# Nanobody replacements against UPF0235 protein THC_0056

The target is UPF0235 protein THC_0056 from Thermodesulfobacteriota.

Target sequence: MLLKVKVKPSSGRDEILVFKEPDYMEISLRAKPENNEANLALCKFLARVFEKSVDAIKIIQGKTSKRKVLSIEGLTEAELKERFSR

Starting nanobody, numbered sequentially: QVQLVESGGGLVQAGGSLRLSCAASGNIKDDYDMGWYRQTPGSQRELVATIEIRGGRSAGNTNYVDSVKGRFTISGDNAKNTVYLQMSSLKPEDTAVYYCNLLGEEKGSDILYLYWGQGTQVTVSS

Backbone model:
């Protein structure tokens, strides 16, 4: 599936700040948002959260931007809704 | 509120060229990203090219899928809120419906939206 992500800087921890159905998240990362380390940190964080391989998560749009589109293999909108909606 | 209109598709012989256009209209903030994707029947949409639009400038960071590098060029014209995909050295495997998209925030909102155009058919005959 495609997931829209807005990345925000954090001094504390990596976390999901906001989920809006069906496919939008705001995510804070301790890594600086302007470099490849931040992109790798984002993919590693989401792989842990979604229980997917890092290779299943790719930034397909916005690699140098706080606004990103990620392709996530093996994830569905239904799974996102079940885990993160209230 | 944001609309994307693609144009420029059609039938072309292998080795030929086409230029796709995507005109954006609506209530979008000045910083956004645009891209071109393509899809064949029975497959998922695949990325072709992206361009970052910053502060009303048409030149920004671009990205391409490996299979089109050196053949396709994405560019922007901020005066017209339009993004182009110049396609050269076209191959039959480039045959697909081409979609433009826009990733951005609406004025008055921090929410990120992904907008899609209706698509334009590109057919490359051998």
């Amino acid at each position: 599936m495609l997931l829209k992500v807005k990345v925000k800087p954090s001094s504390g921890r990596d976390e999901i700040l906001v989920f809006k159905e069906p496919d939008y998240m705001e995510i804070s990362l301790r890594a600086k948002p302007e470099n490849n380390e931040a992109n790798l940190a984002l993919c590693k964080f989401l792989a842990r959260v979604f229980e997917k391989s890092v290779d299943a998560i790719k930034i397909i749009q916005g690699k140098t931007s706080k606004r990103k589109v990620l392709s996530i293999e093996g994830l569905t909108e239904a799974e996102l809704k079940e885990r993160f909606s209230r | 509120q944001v609309q994307l209109v693609e144009s420029g598709g059609g039938l072309v012989q292998a080795g030929g060229s086409l230029r796709l256009s995507c005109a954006a209209s609506g209530n979008i903030k000045d910083d956004y990203d645009m891209g071109w994707y393509r899809q064949t029947p029975g497959s998922q949409r695949e990325l072709v090219a992206t361009i970052e639009i910053r502060g009303g400038r048409s030149a920004g960071n671009t990205n391409y899928v490996d299979s089109v590098k050196g053949r396709f060029t994405i560019s922007g014209d901020n005066a017209k809120n339009t993004v182009y995909l110049q396609m050269s050295s076209l191959k039959p495997e480039d045959t697909a419906v081409y979609y433009c998209n826009l990733l951005g925030e609406e004025k008055g909102s921090d929410i990120l939206y992904l907008y899609w155009g209706q698509g334009t058919q590109v057919t490359v005959s051998s």

All structures and outcomes here are computed predictions, and none has been confirmed by experiment.

## Step 1: leucine 112 to serine

What happens with a small, polar residue at this position in the binder's CDR3?

Result: Predicted affinity rises, and this becomes the best design so far. Leu112 lies against the target's Tyr24 and Arg67, whereas serine sits against Lys6 and Arg67. Elsewhere, binder Asp33 gains a hydrogen bond to the target's Gly62 backbone, and binder Arg54 no longer sits near the like-charged Arg67. The smaller side chain may let the binder settle more comfortably.

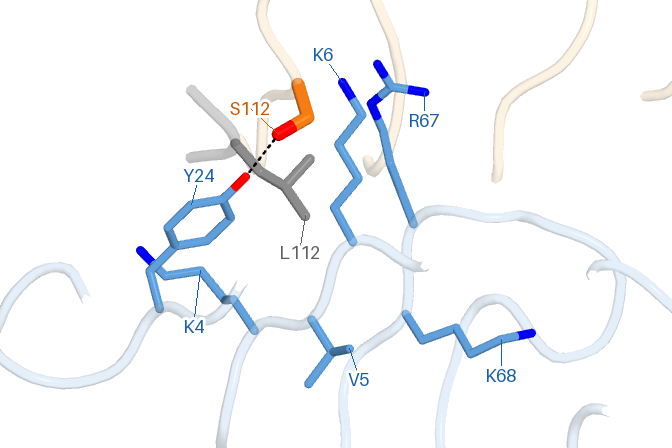
Leucine 112 to serine near Lys6, Tyr24 and Arg67, with the old side chain gray, the new one orange and target residues blue. Throughout, dashed lines are the polar contacts of just the one model drawn; the text counts only contacts that most of the models share.

## Step 2: leucine 103 to phenylalanine

How does an aromatic ring fare here in CDR3?

Result: The replacement is predicted to be deleterious and is dropped. Leu103 rests against the target's Gln61, Arg67, Lys68 and Val69. With phenylalanine the binder cannot be placed reliably, so contacts offer no explanation.

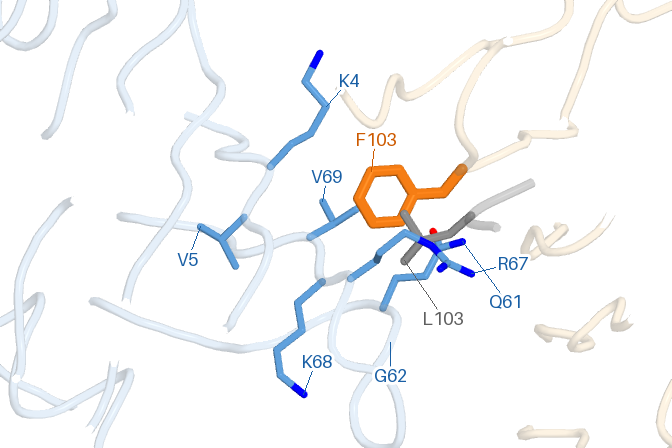
Leucine 103 to phenylalanine near the target's Gln61, Arg67, Lys68 and Val69.

## Step 3: aspartate 33 to threonine and leucine 103 to phenylalanine

What if that ring comes with a replacement in CDR1?

Result: This is expected to be a much stronger binder, and both replacements are kept. Thr33 trades aspartate's hydrogen bond to the target's Gly62 backbone for hydrogen bonding and packing with Gln61. Phe103 leaves Gln61 and reaches Lys4, Val5 and Tyr24 while retaining Arg67, Lys68 and Val69. Since phenylalanine alone fares worse, Thr33 seems to let the ring fit; threonine alone is untested.

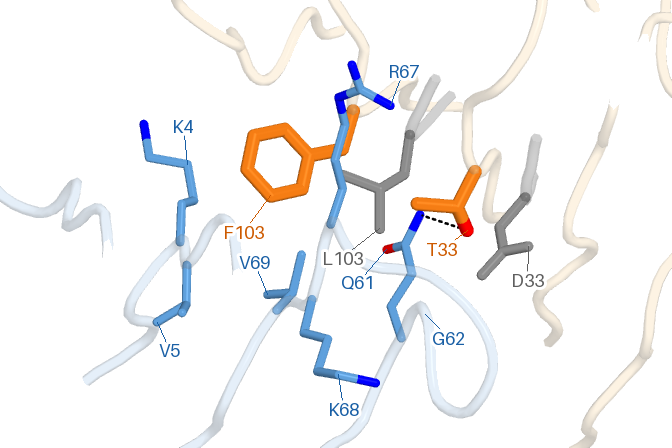
Aspartate 33 to threonine and leucine 103 to phenylalanine near the target's Lys4, Gln61 and Arg67.

## Step 4: asparagine 101 to histidine

Can a ring stand in for this CDR3 amide?

Result: Predicted affinity falls sharply, so Asn101 stays. It hydrogen bonds to the target's Gln61, and the bulkier histidine may not match that geometry, though the variant's placement is too uncertain to tell.

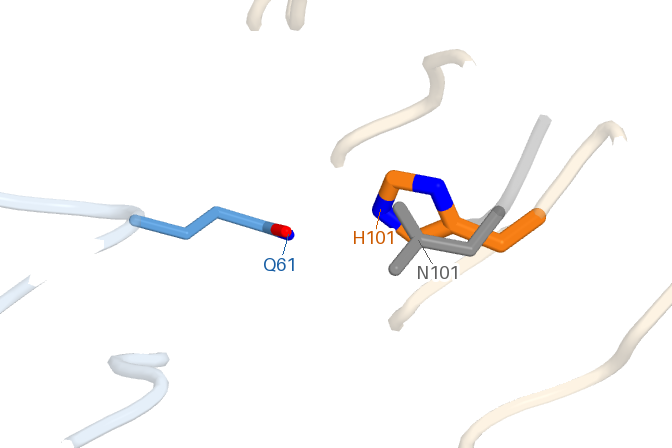
Asparagine 101 to histidine beside the target's Gln61.

## Step 5: glycine 104 to arginine

What does a long, positive side chain do here in CDR3?

Result: It is predicted to impair binding severely and is discarded. Gly104 only grazes the target's Arg67, and the variant has no dependable modelled position. Crowding, charge repulsion or lost backbone flexibility could be responsible.

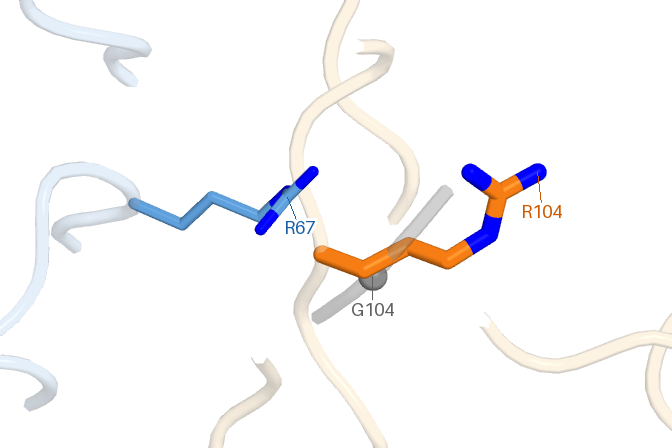
Glycine 104 to arginine near the target's Arg67, with the variant laid onto the earlier design's pose.

## Step 6: phenylalanine 103 to histidine

Does the kind of ring matter?

Result: Histidine is expected to give a much weaker binder, so Phe103 remains. The new ring still meets the target's Lys4, Arg67, Lys68 and Val69 but loses Val5 and Tyr24. Being smaller and more polar, it probably covers this patch less well.

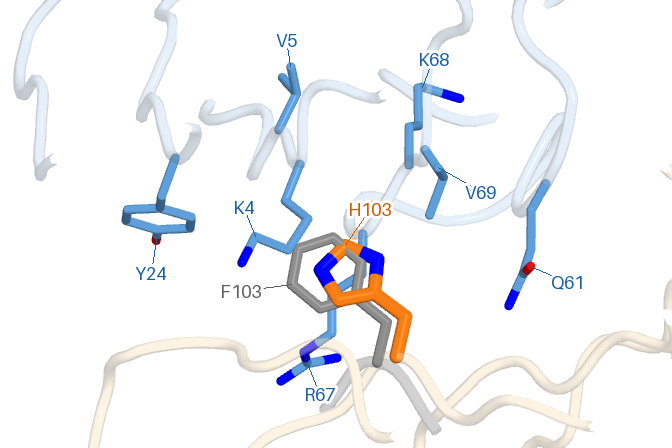
Phenylalanine 103 to histidine near the target's Lys4, Val5, Tyr24 and Arg67.

## Step 7: glutamate 52 to aspartate

What follows from shortening this acidic side chain in CDR2?

Result: The replacement is predicted to be beneficial and joins the best design so far. Aspartate gives up glutamate's hydrogen bonds to the target's Lys63 and Ser65 backbone, keeps those to Thr64, and nestles against Ser65. Binder Asp31 also gains a salt bridge to the target's Lys66, and binder Thr33 a backbone hydrogen bond to Gln61. The shorter reach may seat this loop more snugly.

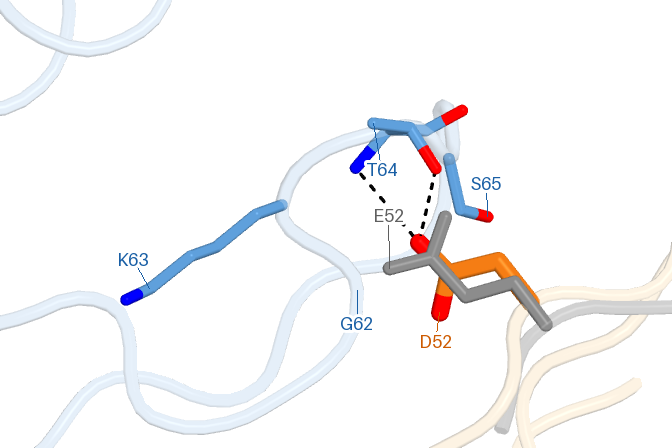
Glutamate 52 to aspartate beside the target's Gly62, Lys63, Thr64 and Ser65.

## Step 8: aspartate 52 to leucine

How does a nonpolar side chain of similar size compare?

Result: Predicted affinity drops steeply, and Asp52 is retained. Leucine cannot form aspartate's hydrogen bonds to the target's Thr64 and only brushes Thr64 and Ser65. Binder Asp31 also loses its salt bridges. This target loop appears to need a polar partner.

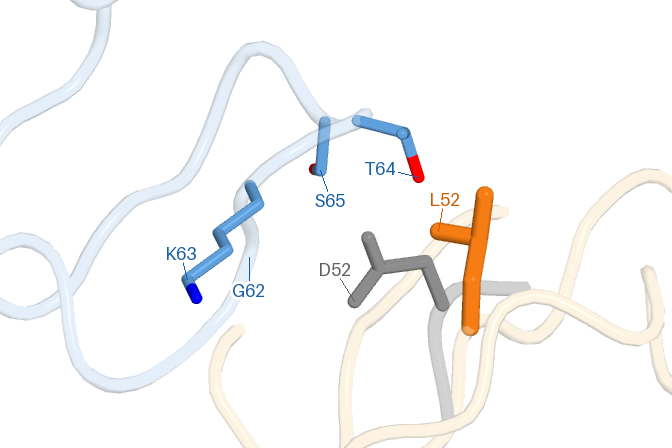
Aspartate 52 to leucine beside the target's Thr64 and Ser65.

## Step 9: glycine 35 to serine

What is the effect of adding a small side chain in CDR1?

Result: The effect is predicted to be strongly deleterious, so Gly35 stays. Glycine makes slight contact with the target's Gln61, and even serine may crowd that spot. Without a trustworthy model of the complex, this remains a guess.

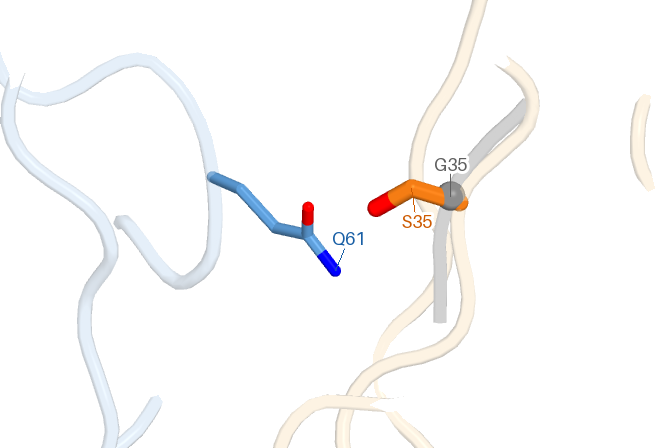
Glycine 35 to serine near the target's Gln61, with the variant laid onto the earlier design's pose.

## Step 10: aspartate 110 to glycine

What happens when this CDR3 side chain is removed?

Result: The replacement is predicted to be neutral and is not adopted. Asp110 only skims the target's Lys6, Tyr24 and Glu26, and glycine makes no lasting contact, so there is apparently little to lose.

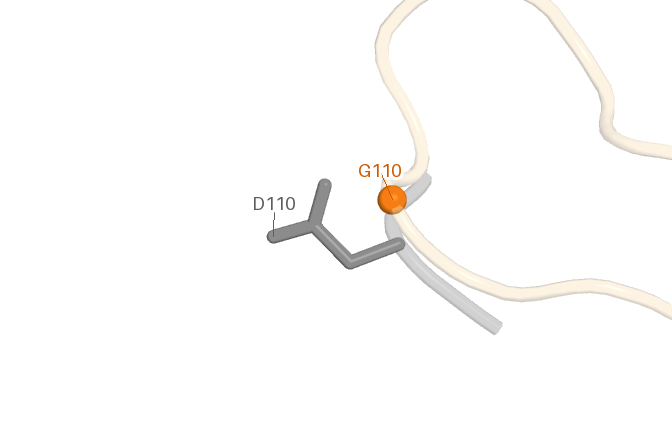
Aspartate 110 to glycine, with no target residue close enough to be drawn.

## Step 11: aspartate 31 to serine

How much does this negative charge in CDR1 matter?

Result: Predicted affinity is about the same, and Asp31 stays. Serine loses the salt bridges to the target's Lys66 and Arg67 but keeps the backbone hydrogen bond to Arg67. Those bridges seem to add little, perhaps because water competes for the charges.

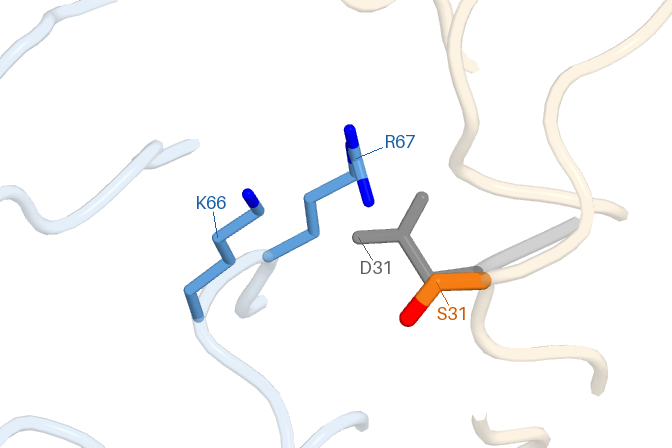
Aspartate 31 to serine beside the target's Lys66 and Arg67.

## Step 12: aspartate 52 to glycine and glutamate 105 to aspartate

What comes of trimming side chains in CDR2 and CDR3 together?

Result: The pair is predicted to impair binding greatly, and neither is kept. Gly52 loses aspartate's hold on the target's Gly62, Thr64 and Ser65, while Asp105 preserves glutamate's salt bridges to Lys6 and Arg67. Position 52 is the likelier cause, although neither replacement is tested alone.

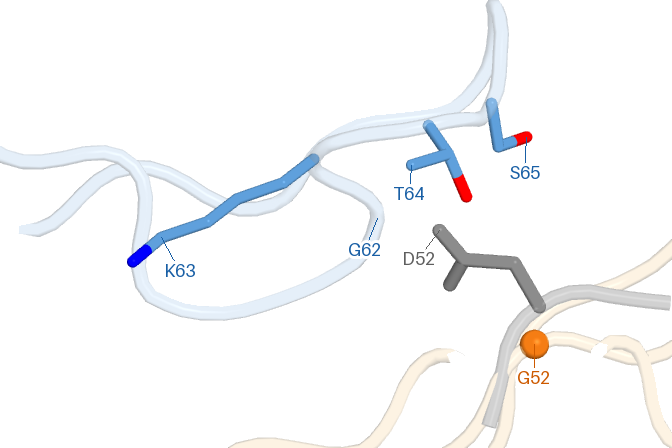
Aspartate 52 to glycine near the target's Gly62, Thr64 and Ser65.

## Step 13: tyrosine 32 to aspartate and asparagine 101 to threonine

How do these CDR1 and CDR3 replacements fare together?

Result: A far weaker binder is expected, and both are dropped. Beforehand, Tyr32 lightly touches the target's Arg67 and Asn101 hydrogen bonds to Gln61. The variant's position is unresolved, and either replacement could be responsible.

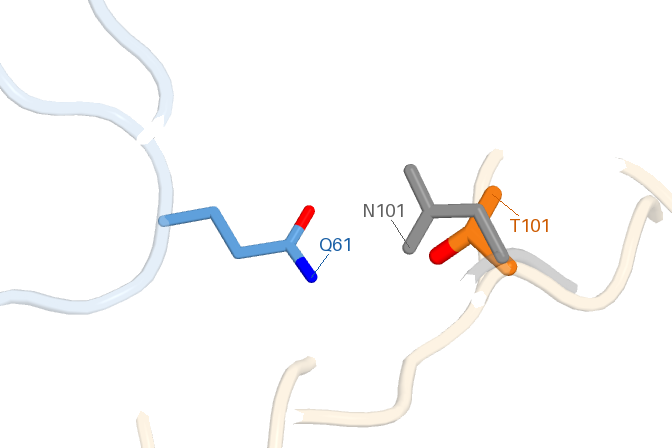
Asparagine 101 to threonine near the target's Gln61, with the variant laid onto the earlier design's pose.

## Step 14: phenylalanine 103 to glutamate

How does an acid do among the target's nearby positive residues?

Result: Predicted affinity falls a long way, so Phe103 remains. The ring lies against the target's Lys4, Val5, Tyr24, Arg67 and Lys68, whereas the glutamate variant finds no convincing placement. The patch probably rewards nonpolar packing, including along the lysine and arginine carbon chains, over opposite charge.

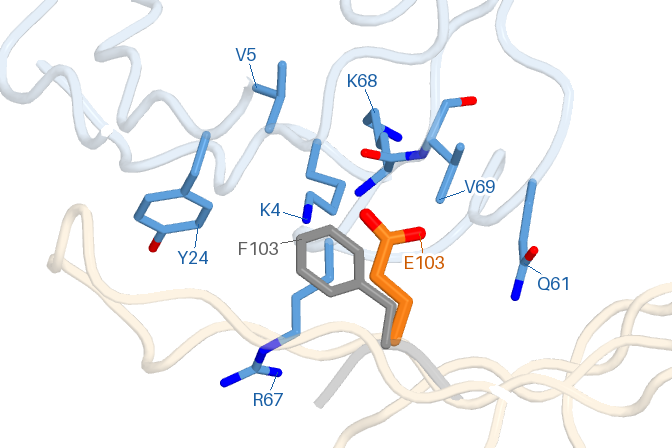
Phenylalanine 103 to glutamate near the target's Lys4, Tyr24, Arg67 and Lys68, with the variant laid onto the earlier design's pose.

## Step 15: glutamate 105 to tyrosine

What if an aromatic side chain replaces this CDR3 acid?

Result: The replacement is predicted to be highly deleterious and is set aside. Glu105 forms salt bridges with the target's Lys6 and Arg67, while tyrosine merely leans on Arg67. Binder Asp31 loses its bridges too, but step 11 suggests that the missing charge at 105 matters more.

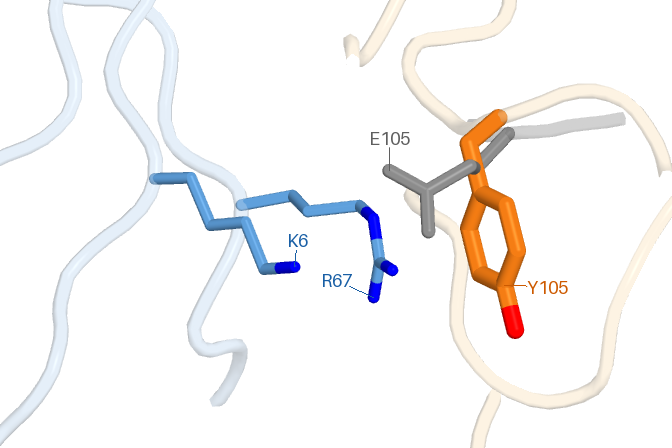
Glutamate 105 to tyrosine beside the target's Lys6 and Arg67.

## Step 16: methionine 34 to histidine

How does this CDR1 position respond to a polar ring?

Result: Predicted binding is essentially unchanged, and Met34 stays. Either residue has only marginal contact with the target's Gln61. The salt bridges from binder Asp31 disappear, again with little apparent cost.

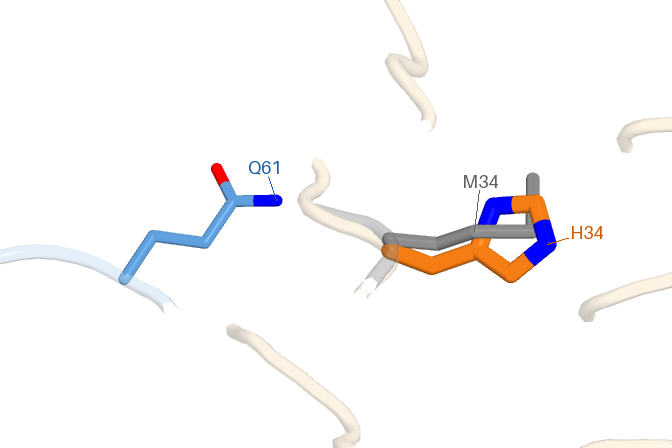
Methionine 34 to histidine near the target's Gln61.

## What the predictions favor

The best design overall comes from step 7 and carries Thr33, Asp52, Phe103 and Ser112. It is expected to be a much stronger binder than the start, with a confidently modelled interface.

Final sequence: QVQLVESGGGLVQAGGSLRLSCAASGNIKDDYTMGWYRQTPGSQRELVATIDIRGGRSAGNTNYVDSVKGRFTISGDNAKNTVYLQMSSLKPEDTAVYYCNLFGEEKGSDISYLYWGQGTQVTVSS

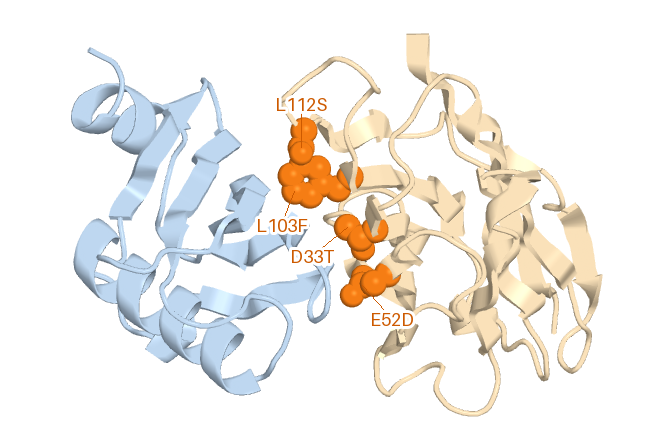
The final complex, with the target pale blue, the binder pale orange and side chains that differ from the start as orange spheres.

The predictions favor a nonpolar ring at binder position 103, paired with Thr33, to cover the target's Lys4, Val5, Tyr24, Arg67 and Lys68. They favor a short acid at 52 to hydrogen bond with the target's Thr64, an acid at 105 facing Lys6 and Arg67, and a small polar residue at 112. Around the target's Gln61, the preferred binder residues are Thr33, Gly35 and Asn101.

Binder positions 31, 34 and 110 tolerate the replacements tried. The predictions argue against polar or charged residues at 103, losing the hydrogen bonds at 52 or the charge at 105, and adding bulk at 35, 101 or 104.